# Side-chain replacements in a minibinder against a DUF7718 protein

The target is a DUF7718 domain-containing protein from Halobacteria, and the sequence here may cover just one domain of it. The binding site runs across a few strands and their adjoining loops to one face of a helix.

Target sequence: MTDYEVTPPPERLADRVQLRTAFSTERGEVTKFMIQLEYWLDGDWHEVVRYDHDRDAPGGHDVTEEGVHRDVYRDGEKYDTEEVSPPIPANEAFDHAEEDLRENIERLIKRFEKWHGVKDRSDP

The binder has 63 residues. It meets the target with an N-terminal tail, two helices and the loop that connects them.

Starting binder sequence: VPRSRNFTVEDYLRILEEIEDTGKGPRQAFLILLEMLAAAMGISLEEAARVAQAYVERRRAAR

Modelled complex:
Amino acid sequence: MTDYEVTPPPERLADRVQLRTAFSTERGEVTKFMIQLEYWLDGDWHEVVRYDHDRDAPGGHDVTEEGVHRDVYRDGEKYDTEEVSPPIPANEAFDHAEEDLRENIERLIKRFEKWHGVKDRSDP
Amino acid sequence: VPRSRNFTVEDYLRILEEIEDTGKGPRQAFLILLEMLAAAMGISLEEAARVAQAYVERRRAAR
């Protein structure tokens, strides 16, 4: 019986934007995952949104019961949770969360920038 | 069962094989593992995919 915890290095998506991903598999099926969009602000990486599936964590989401949700961060805290899908298997949820992020990334970053008064992207 | 962030090439290949064997593998997980395999071997993603396929075929022949 083999299970694996996979944590690739963060992927730089743009000047101030990176993507952090982690997942676990057991017998080739996803058992846990995290996908987190981060923004470089005031010398630190800050959460923008987080998708996760972790049945074992206190307060963790279970996509097979809840569906995929986007946890939205503002001022370093969970501000809101947005519904992305109905309940689906974890393998499908991992792919769906990545697709949702890619489809919405510009909007999510723009909103975060507006909330945090980031105005120098057009005037470096 | 390895739980290390410093997987060997064979660890990556075993995970990729397990995902392939389900027939329902998450595409994002597969792509991430291929990228990590490619980086570990210093080869392209396309070459890593061929290495992984050869591994799966060799394992099947050994069964």

All the structures and binding outcomes below come from prediction, and none has been measured. Each candidate is built on the running best and compared with it, beginning with the starting binder. Replacements always refer to binder residues and carry forward only where stated.

1. Binder R14, in the first helix, grazes target Y4, while L33, in the second, rests on target V6 and F23. Does R14E/L33K raise predicted binding? It doesn't; it lowers it sharply. The candidate has no reliable modelled pose, so there are no new contacts to read. Burying a charged lysine against two nonpolar side chains is a likely cause, though the charge reversal at position 14 may contribute.

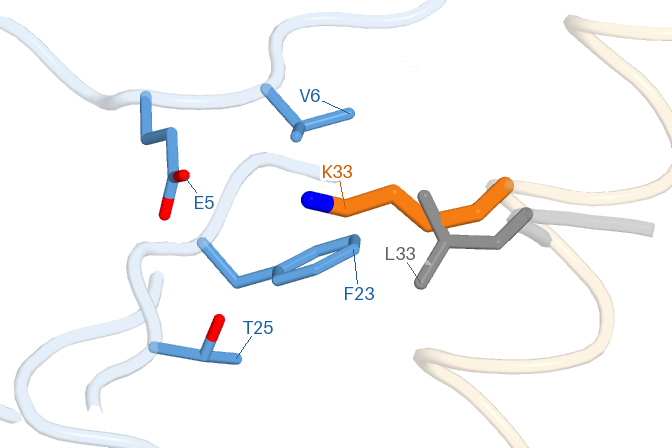
L33K is shown with the old side chain in gray, the new one in orange, and target E5, V6, F23 and T25 in blue. Dashes in these pictures mark polar contacts in a single prediction; some don't hold up in repeat predictions, and the text doesn't count them.

2. Binder E18 lies against target R27, and binder A29 tucks against target F23 and F94. Is E18S/A29F expected to make the binder stick better? No, it makes predicted binding much worse. The serine only brushes the target, while the phenylalanine keeps both aromatic neighbors and adds target V30. A ring may be too bulky for a space that suits a methyl group, but its effect cannot be separated from the serine's.

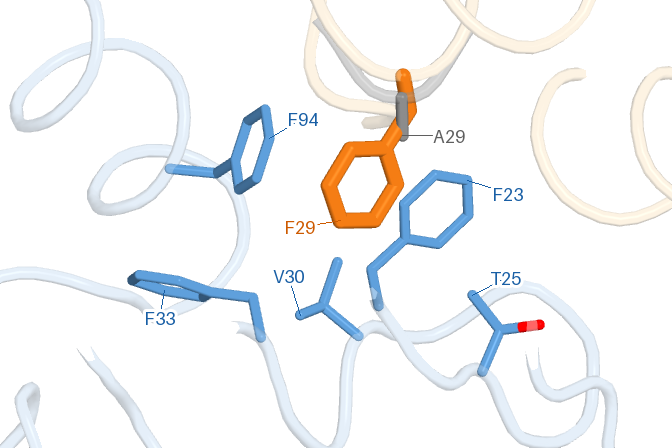
A29F is shown with target F23, T25, V30, F33 and F94.

3. In the binder's tail, R3 skims target E5, and F7 lies across target Y4, E5 and V6. Does the R3Y/F7M candidate retain less predicted affinity than the running best? No, it retains about the same. The tyrosine finds no lasting partner, and the methionine keeps only target Y4. Binder D11 now also meets that residue, which may offset the losses.

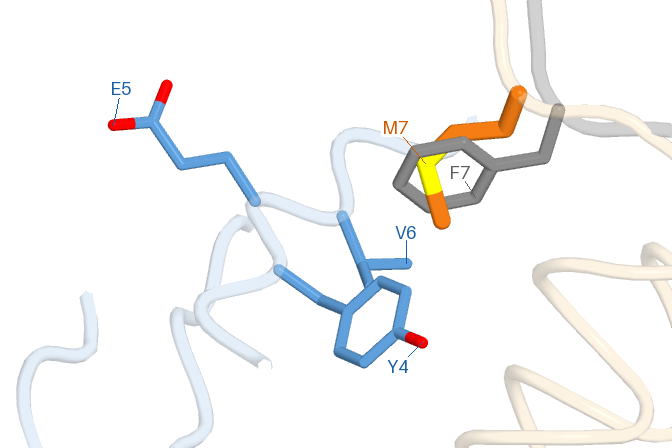
F7M is shown with target Y4, E5 and V6.

4. Binder L33 sits on the nonpolar pair of target V6 and F23. Does L33F raise modelled binding? It doesn't; it lowers it a great deal. The ring touches the same pair, and binder Q28 gains a hydrogen bond to the backbone of target F94, so the contacts don't explain the drop. Shape may matter here, since a flat, rigid ring fills space differently from a branched leucine.

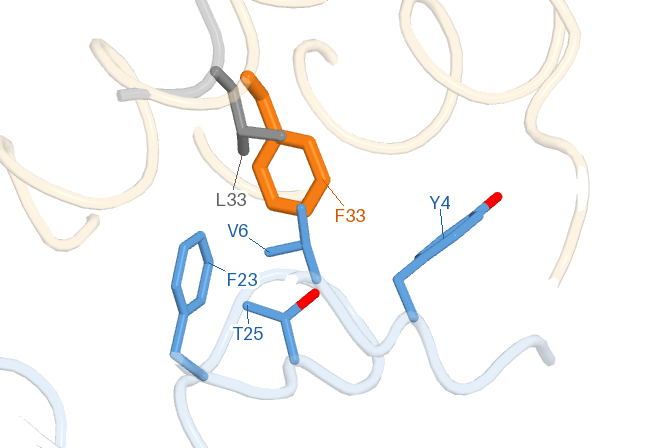
L33F is shown with target Y4, V6, F23 and T25.

5. Binder P2 leans on target Y4, and K24, in the connecting loop, hydrogen-bonds through its backbone to target N91. Does P2K/K24G give a better predicted grip? Yes, it improves computed binding, and this becomes the running best. The new lysine forms a salt bridge with target E5, and binder V1 and R3 pair their backbones with that of target D3. The glycine makes no steady contact. Removing proline may let the tail lie alongside the target like an extra strand, although neither replacement is tested alone.

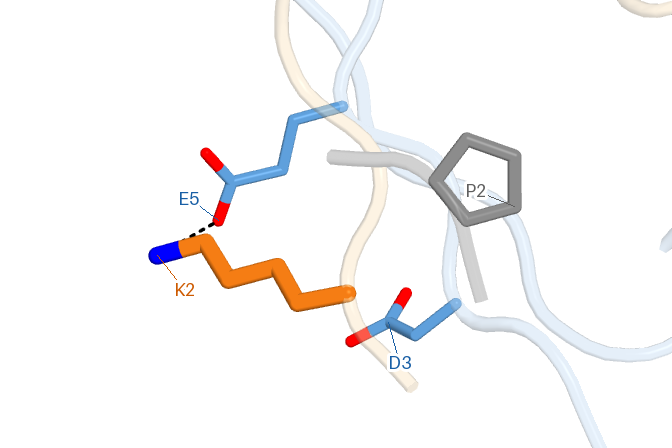
P2K is shown with target D3 and E5, with the old binder laid onto the new pose.

6. Binder P26 touches target V30 and N91, while binder I32 nestles among target P8, T21 and F23. Does the P26V/I32V candidate hold less computed affinity than the running best? Yes, it holds less. The valine at 26 keeps the proline's partners, but the shorter side chain at 32 no longer reaches target T21. Looser packing there, or a floppier loop without its proline, could account for the loss.

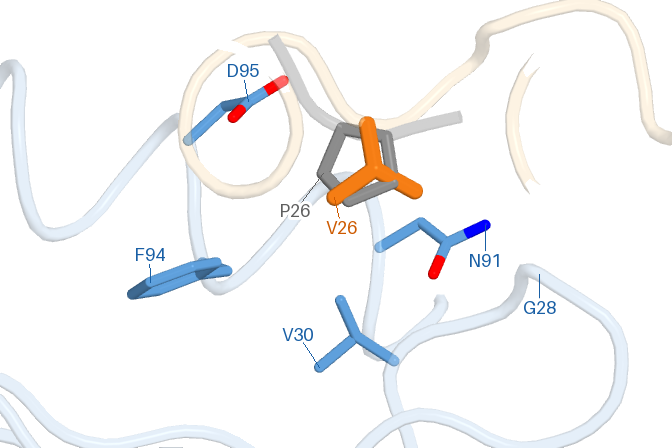
P26V is shown with target G28, V30, N91, F94 and D95.

7. Binder S4 contacts target E5, and binder Q28 lies against F94, D95 and E98 on the target's helix. Is S4H/Q28K predicted to raise binding? It isn't; predicted binding falls. The lysine keeps those helix contacts and adds a salt bridge to target E98. However, the histidine loses touch with the target, and binder V1 gives up its backbone hydrogen bonds. An exposed salt bridge may be too little to pay for a loosened tail.

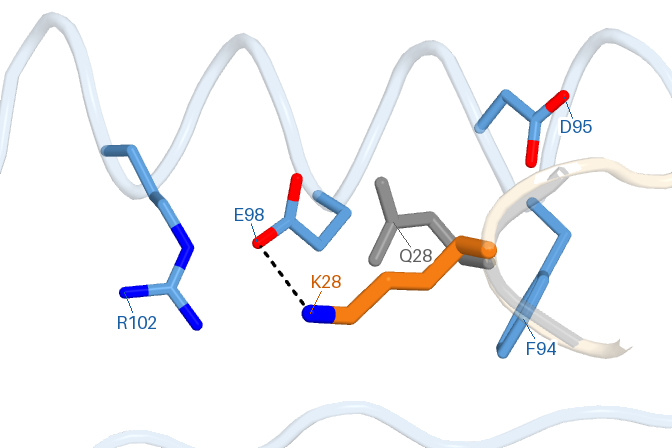
Q28K is shown with target F94, D95, E98 and R102.

8. Binder I19 rests on target G28, and binder M36 spans target V6 and P8. Should we expect I19F/M36V to make the binder stick better? No, modelled binding is far worse. The phenylalanine adds target T25, but the valine has no stable contact, and binder V1 loses its backbone pairing. Valine is probably too short to stand in for methionine and is less comfortable in a helix, though the larger ring at 19 could share the blame.

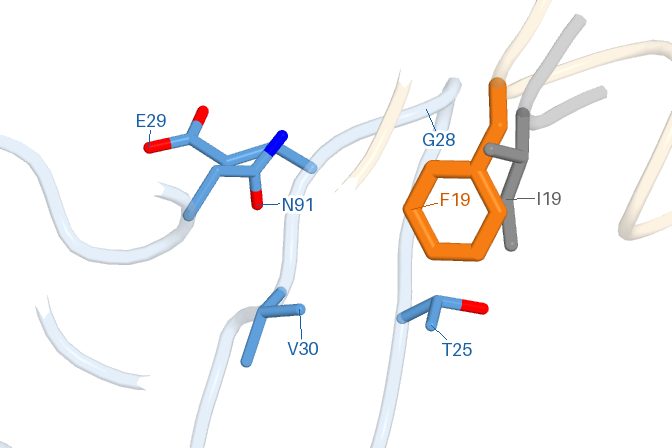
I19F is shown with target T25, G28, E29, V30 and N91.

9. Binder A40, farther along the second helix, has no steady contact with the target. Does the A40K candidate retain less predicted affinity than the running best? No, it holds more, and the replacement carries forward. The lysine has no regular partner either, so direct contacts don't explain the gain. The target is rich in acidic residues, and an added positive charge may attract it from a distance.

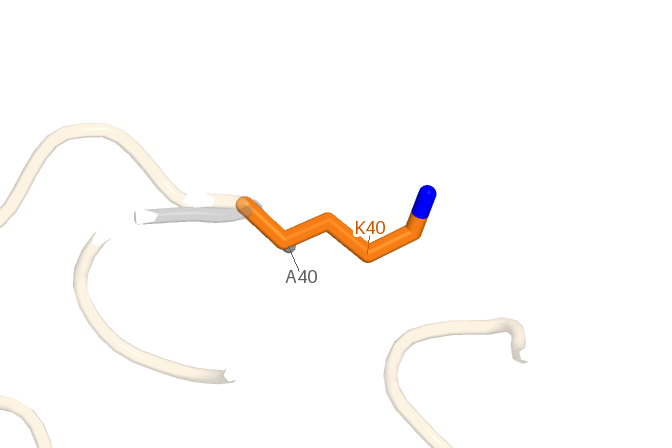
A40K is shown with no target residue close enough to be drawn.

10. In the binder's connecting loop, G24 has no lasting partner, and P26 sits against target V30 and N91. Does G24K/P26Q raise computed binding? It does, and both replacements join the running best. The lysine, back at its starting position, now forms a salt bridge with target E29. The glutamine stays against target N91 and hydrogen-bonds to the backbone of target G28 and V30. An amide can both donate and accept hydrogen bonds, which probably suits this exposed backbone, but either replacement could drive the gain.

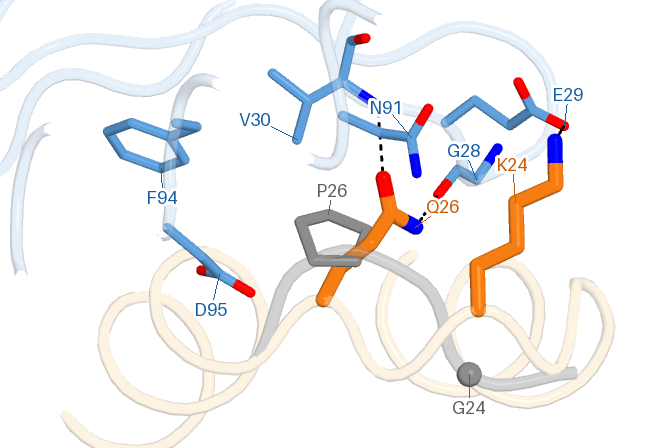
G24K/P26Q is shown with target G28, E29, V30, N91, F94 and D95.

11. Binder V1 touches target D3 and E5. Binder K2 pairs its backbone with both and leans on target Y4. Does V1A/K2R make the modelled binder stick better? No, predicted binding stays roughly where it was. Those contacts all survive, and the arginine adds target T2. This end of the tail seems to hold largely through its backbone, which would explain why similar side chains serve equally well.

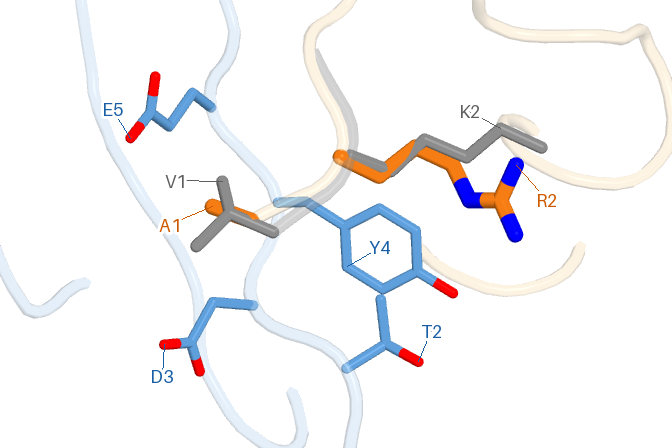
V1A/K2R is shown with target T2, D3, Y4 and E5.

12. Binder E18 lies on target R27 and hydrogen-bonds to the backbone of target G28, while binder G25 just grazes target D95. Does the E18T/G25L candidate keep less predicted affinity than the running best? Yes, far less. The prediction no longer settles on a trustworthy pose. Glycine allows backbone turns that leucine resists, so the connecting loop may be distorted. Threonine, which branches close to the backbone, could also unsettle the first helix.

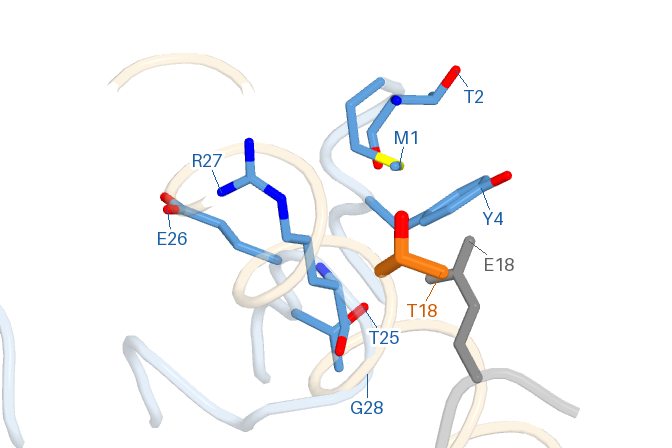
E18T is shown on the earlier design's pose, with target M1, T2, Y4, T25, E26, R27 and G28.

13. Binder E18 reaches target R27 and G28, and aspartate offers the same charge on a shorter side chain. Does E18D raise predicted binding? It doesn't; the result is essentially flat. The aspartate only skims those two residues and loses the hydrogen bond, which suggests that this bond contributes little.

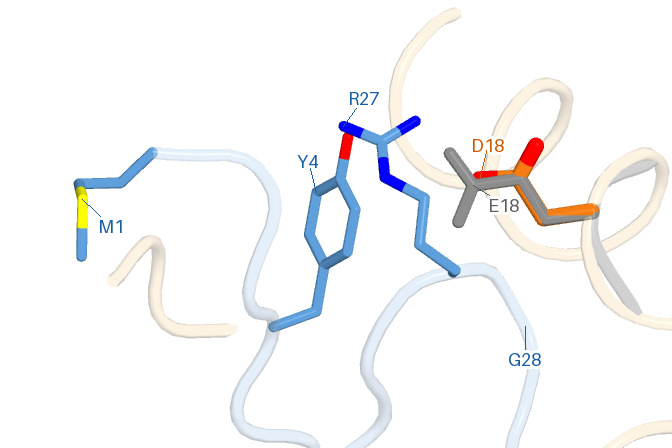
E18D is shown with target M1, Y4, R27 and G28.

14. Glutamine matches the length of binder E18, the neighbor of target R27 and G28, but carries no charge. Is E18Q expected to make the binder stick better? No, computed binding stays about level. The glutamine makes only glancing contact with target Y4, R27 and G28. Neither full length nor charge seems essential here, which points suspicion toward A29F and G25L in candidates 2 and 12, without clearing serine or threonine.

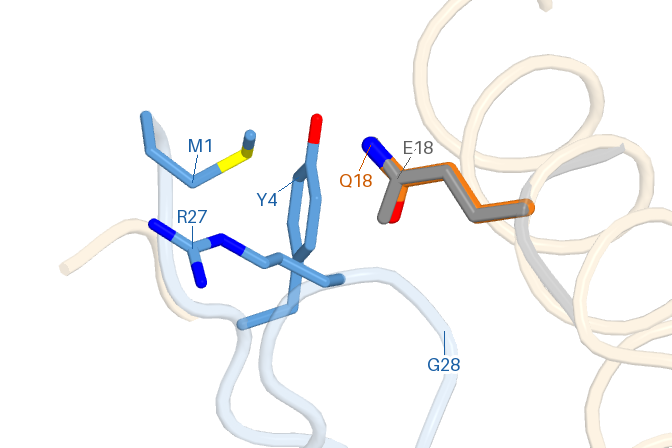
E18Q is shown with target M1, Y4, R27 and G28.

15. Binder F7 covers target Y4 and V6, and binder K24 forms its salt bridge with target E29. Does the F7Y/K24H candidate retain less modelled affinity than the running best? Yes, it retains less. The tyrosine keeps target Y4 and hydrogen-bonds to the backbone of target E5, but leaves target V6. The histidine swaps the salt bridge for a hydrogen bond. Either exchange could cost more than it returns.

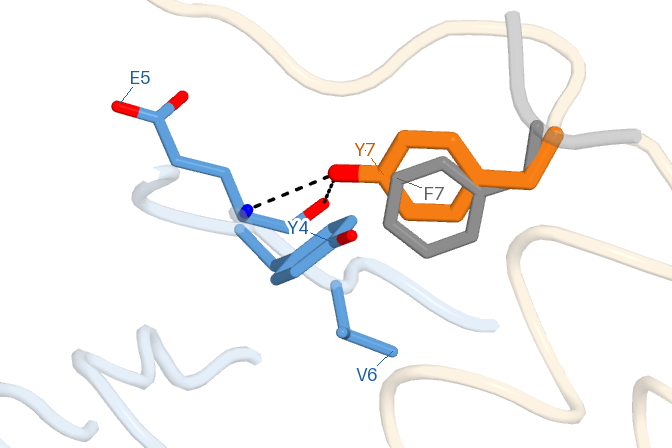
F7Y is shown with target Y4, E5 and V6.

16. Binder I15 presses on target Y4, and binder L33 on target V6 and F23. Does I15K/L33W raise computed binding? It doesn't; it lowers it steeply. The lysine leaves target Y4 for a salt bridge with target E5 and a hydrogen bond to the backbone of target T25. The tryptophan keeps leucine's partners and also reaches target E5, while the binder's tail loses part of its hold. Both newcomers may crowd the tail, and the result fits the poor showing of a ring at 33 in candidate 4.

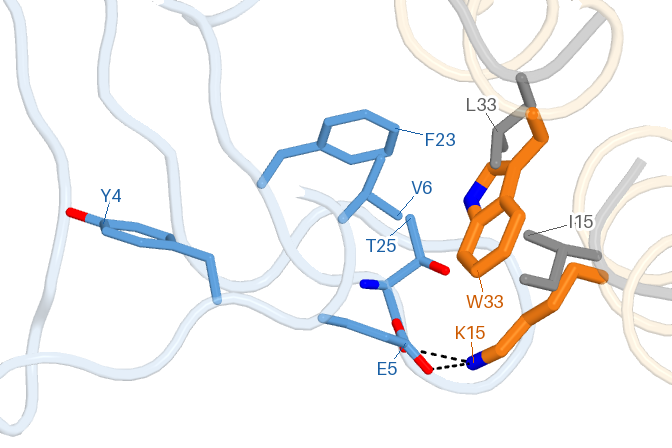
I15K/L33W is shown with target Y4, E5, V6, F23 and T25.

17. Binder M36 stretches over target V6 and P8. Is M36R predicted to make the binder stick better? No, it makes modelled binding much worse. The arginine keeps target P8 but loses V6, and binder K2 lets go of target D3 and Y4. A charged tip probably sits badly on this nonpolar patch. Together with the valine in candidate 8, this suggests that position 36 needs both reach and hydrophobicity.

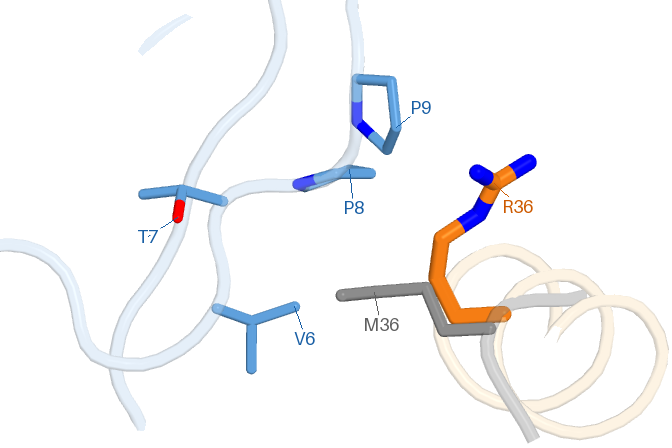
M36R is shown with target V6, T7, P8 and P9.

The best design overall is candidate 10, which has a confidently modelled interface and is predicted to bind far better than the start. It differs from the starting binder by P2K/P26Q/A40K, since position 24 returns to lysine.

Final binder sequence: VKRSRNFTVEDYLRILEEIEDTGKGQRQAFLILLEMLAAKMGISLEEAARVAQAYVERRRAAR

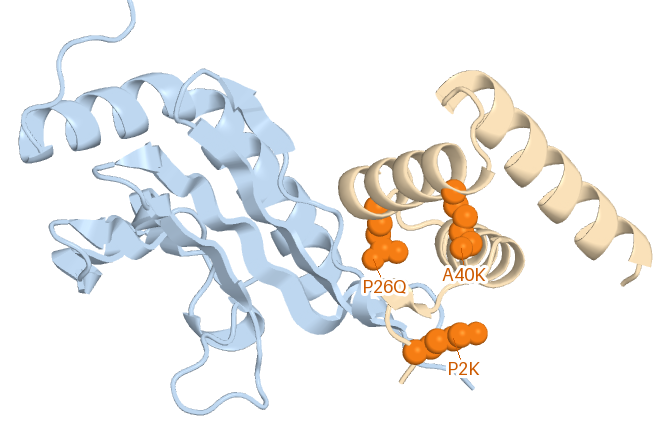
The whole final complex is shown with the target in pale blue, the binder in pale orange, and the side chains that differ from the start as orange spheres.

Against this target, the predictions favor a closely fitted nonpolar core. Binder A29, I32, L33 and M36 cover target V6, P8, T21, F23 and F94, while binder F7 and I15 rest on target Y4. The evidence is clearest for leucine at 33 and a long nonpolar side chain at 36. Paired replacements also point to a small residue at 29 and isoleucine at 32.

Around that core, they favor a tail that pairs its backbone with target D3 and E5, with lysine or arginine at binder position 2 and serine at 4. The preferred connecting loop has lysine at 24 facing target E29, glycine at 25, and glutamine at 26 bonding to the target's backbone. Next to it, the backbones of binder R27 and Q28 hold target D95. Lysine at binder position 40 helps without a steady contact, and position 18 accepts glutamate, aspartate or glutamine.

The predictions argue against charges in the core, rings at binder positions 29 and 33, shorter side chains at 32 and 36, and replacements that pry the tail loose, even when they add a salt bridge.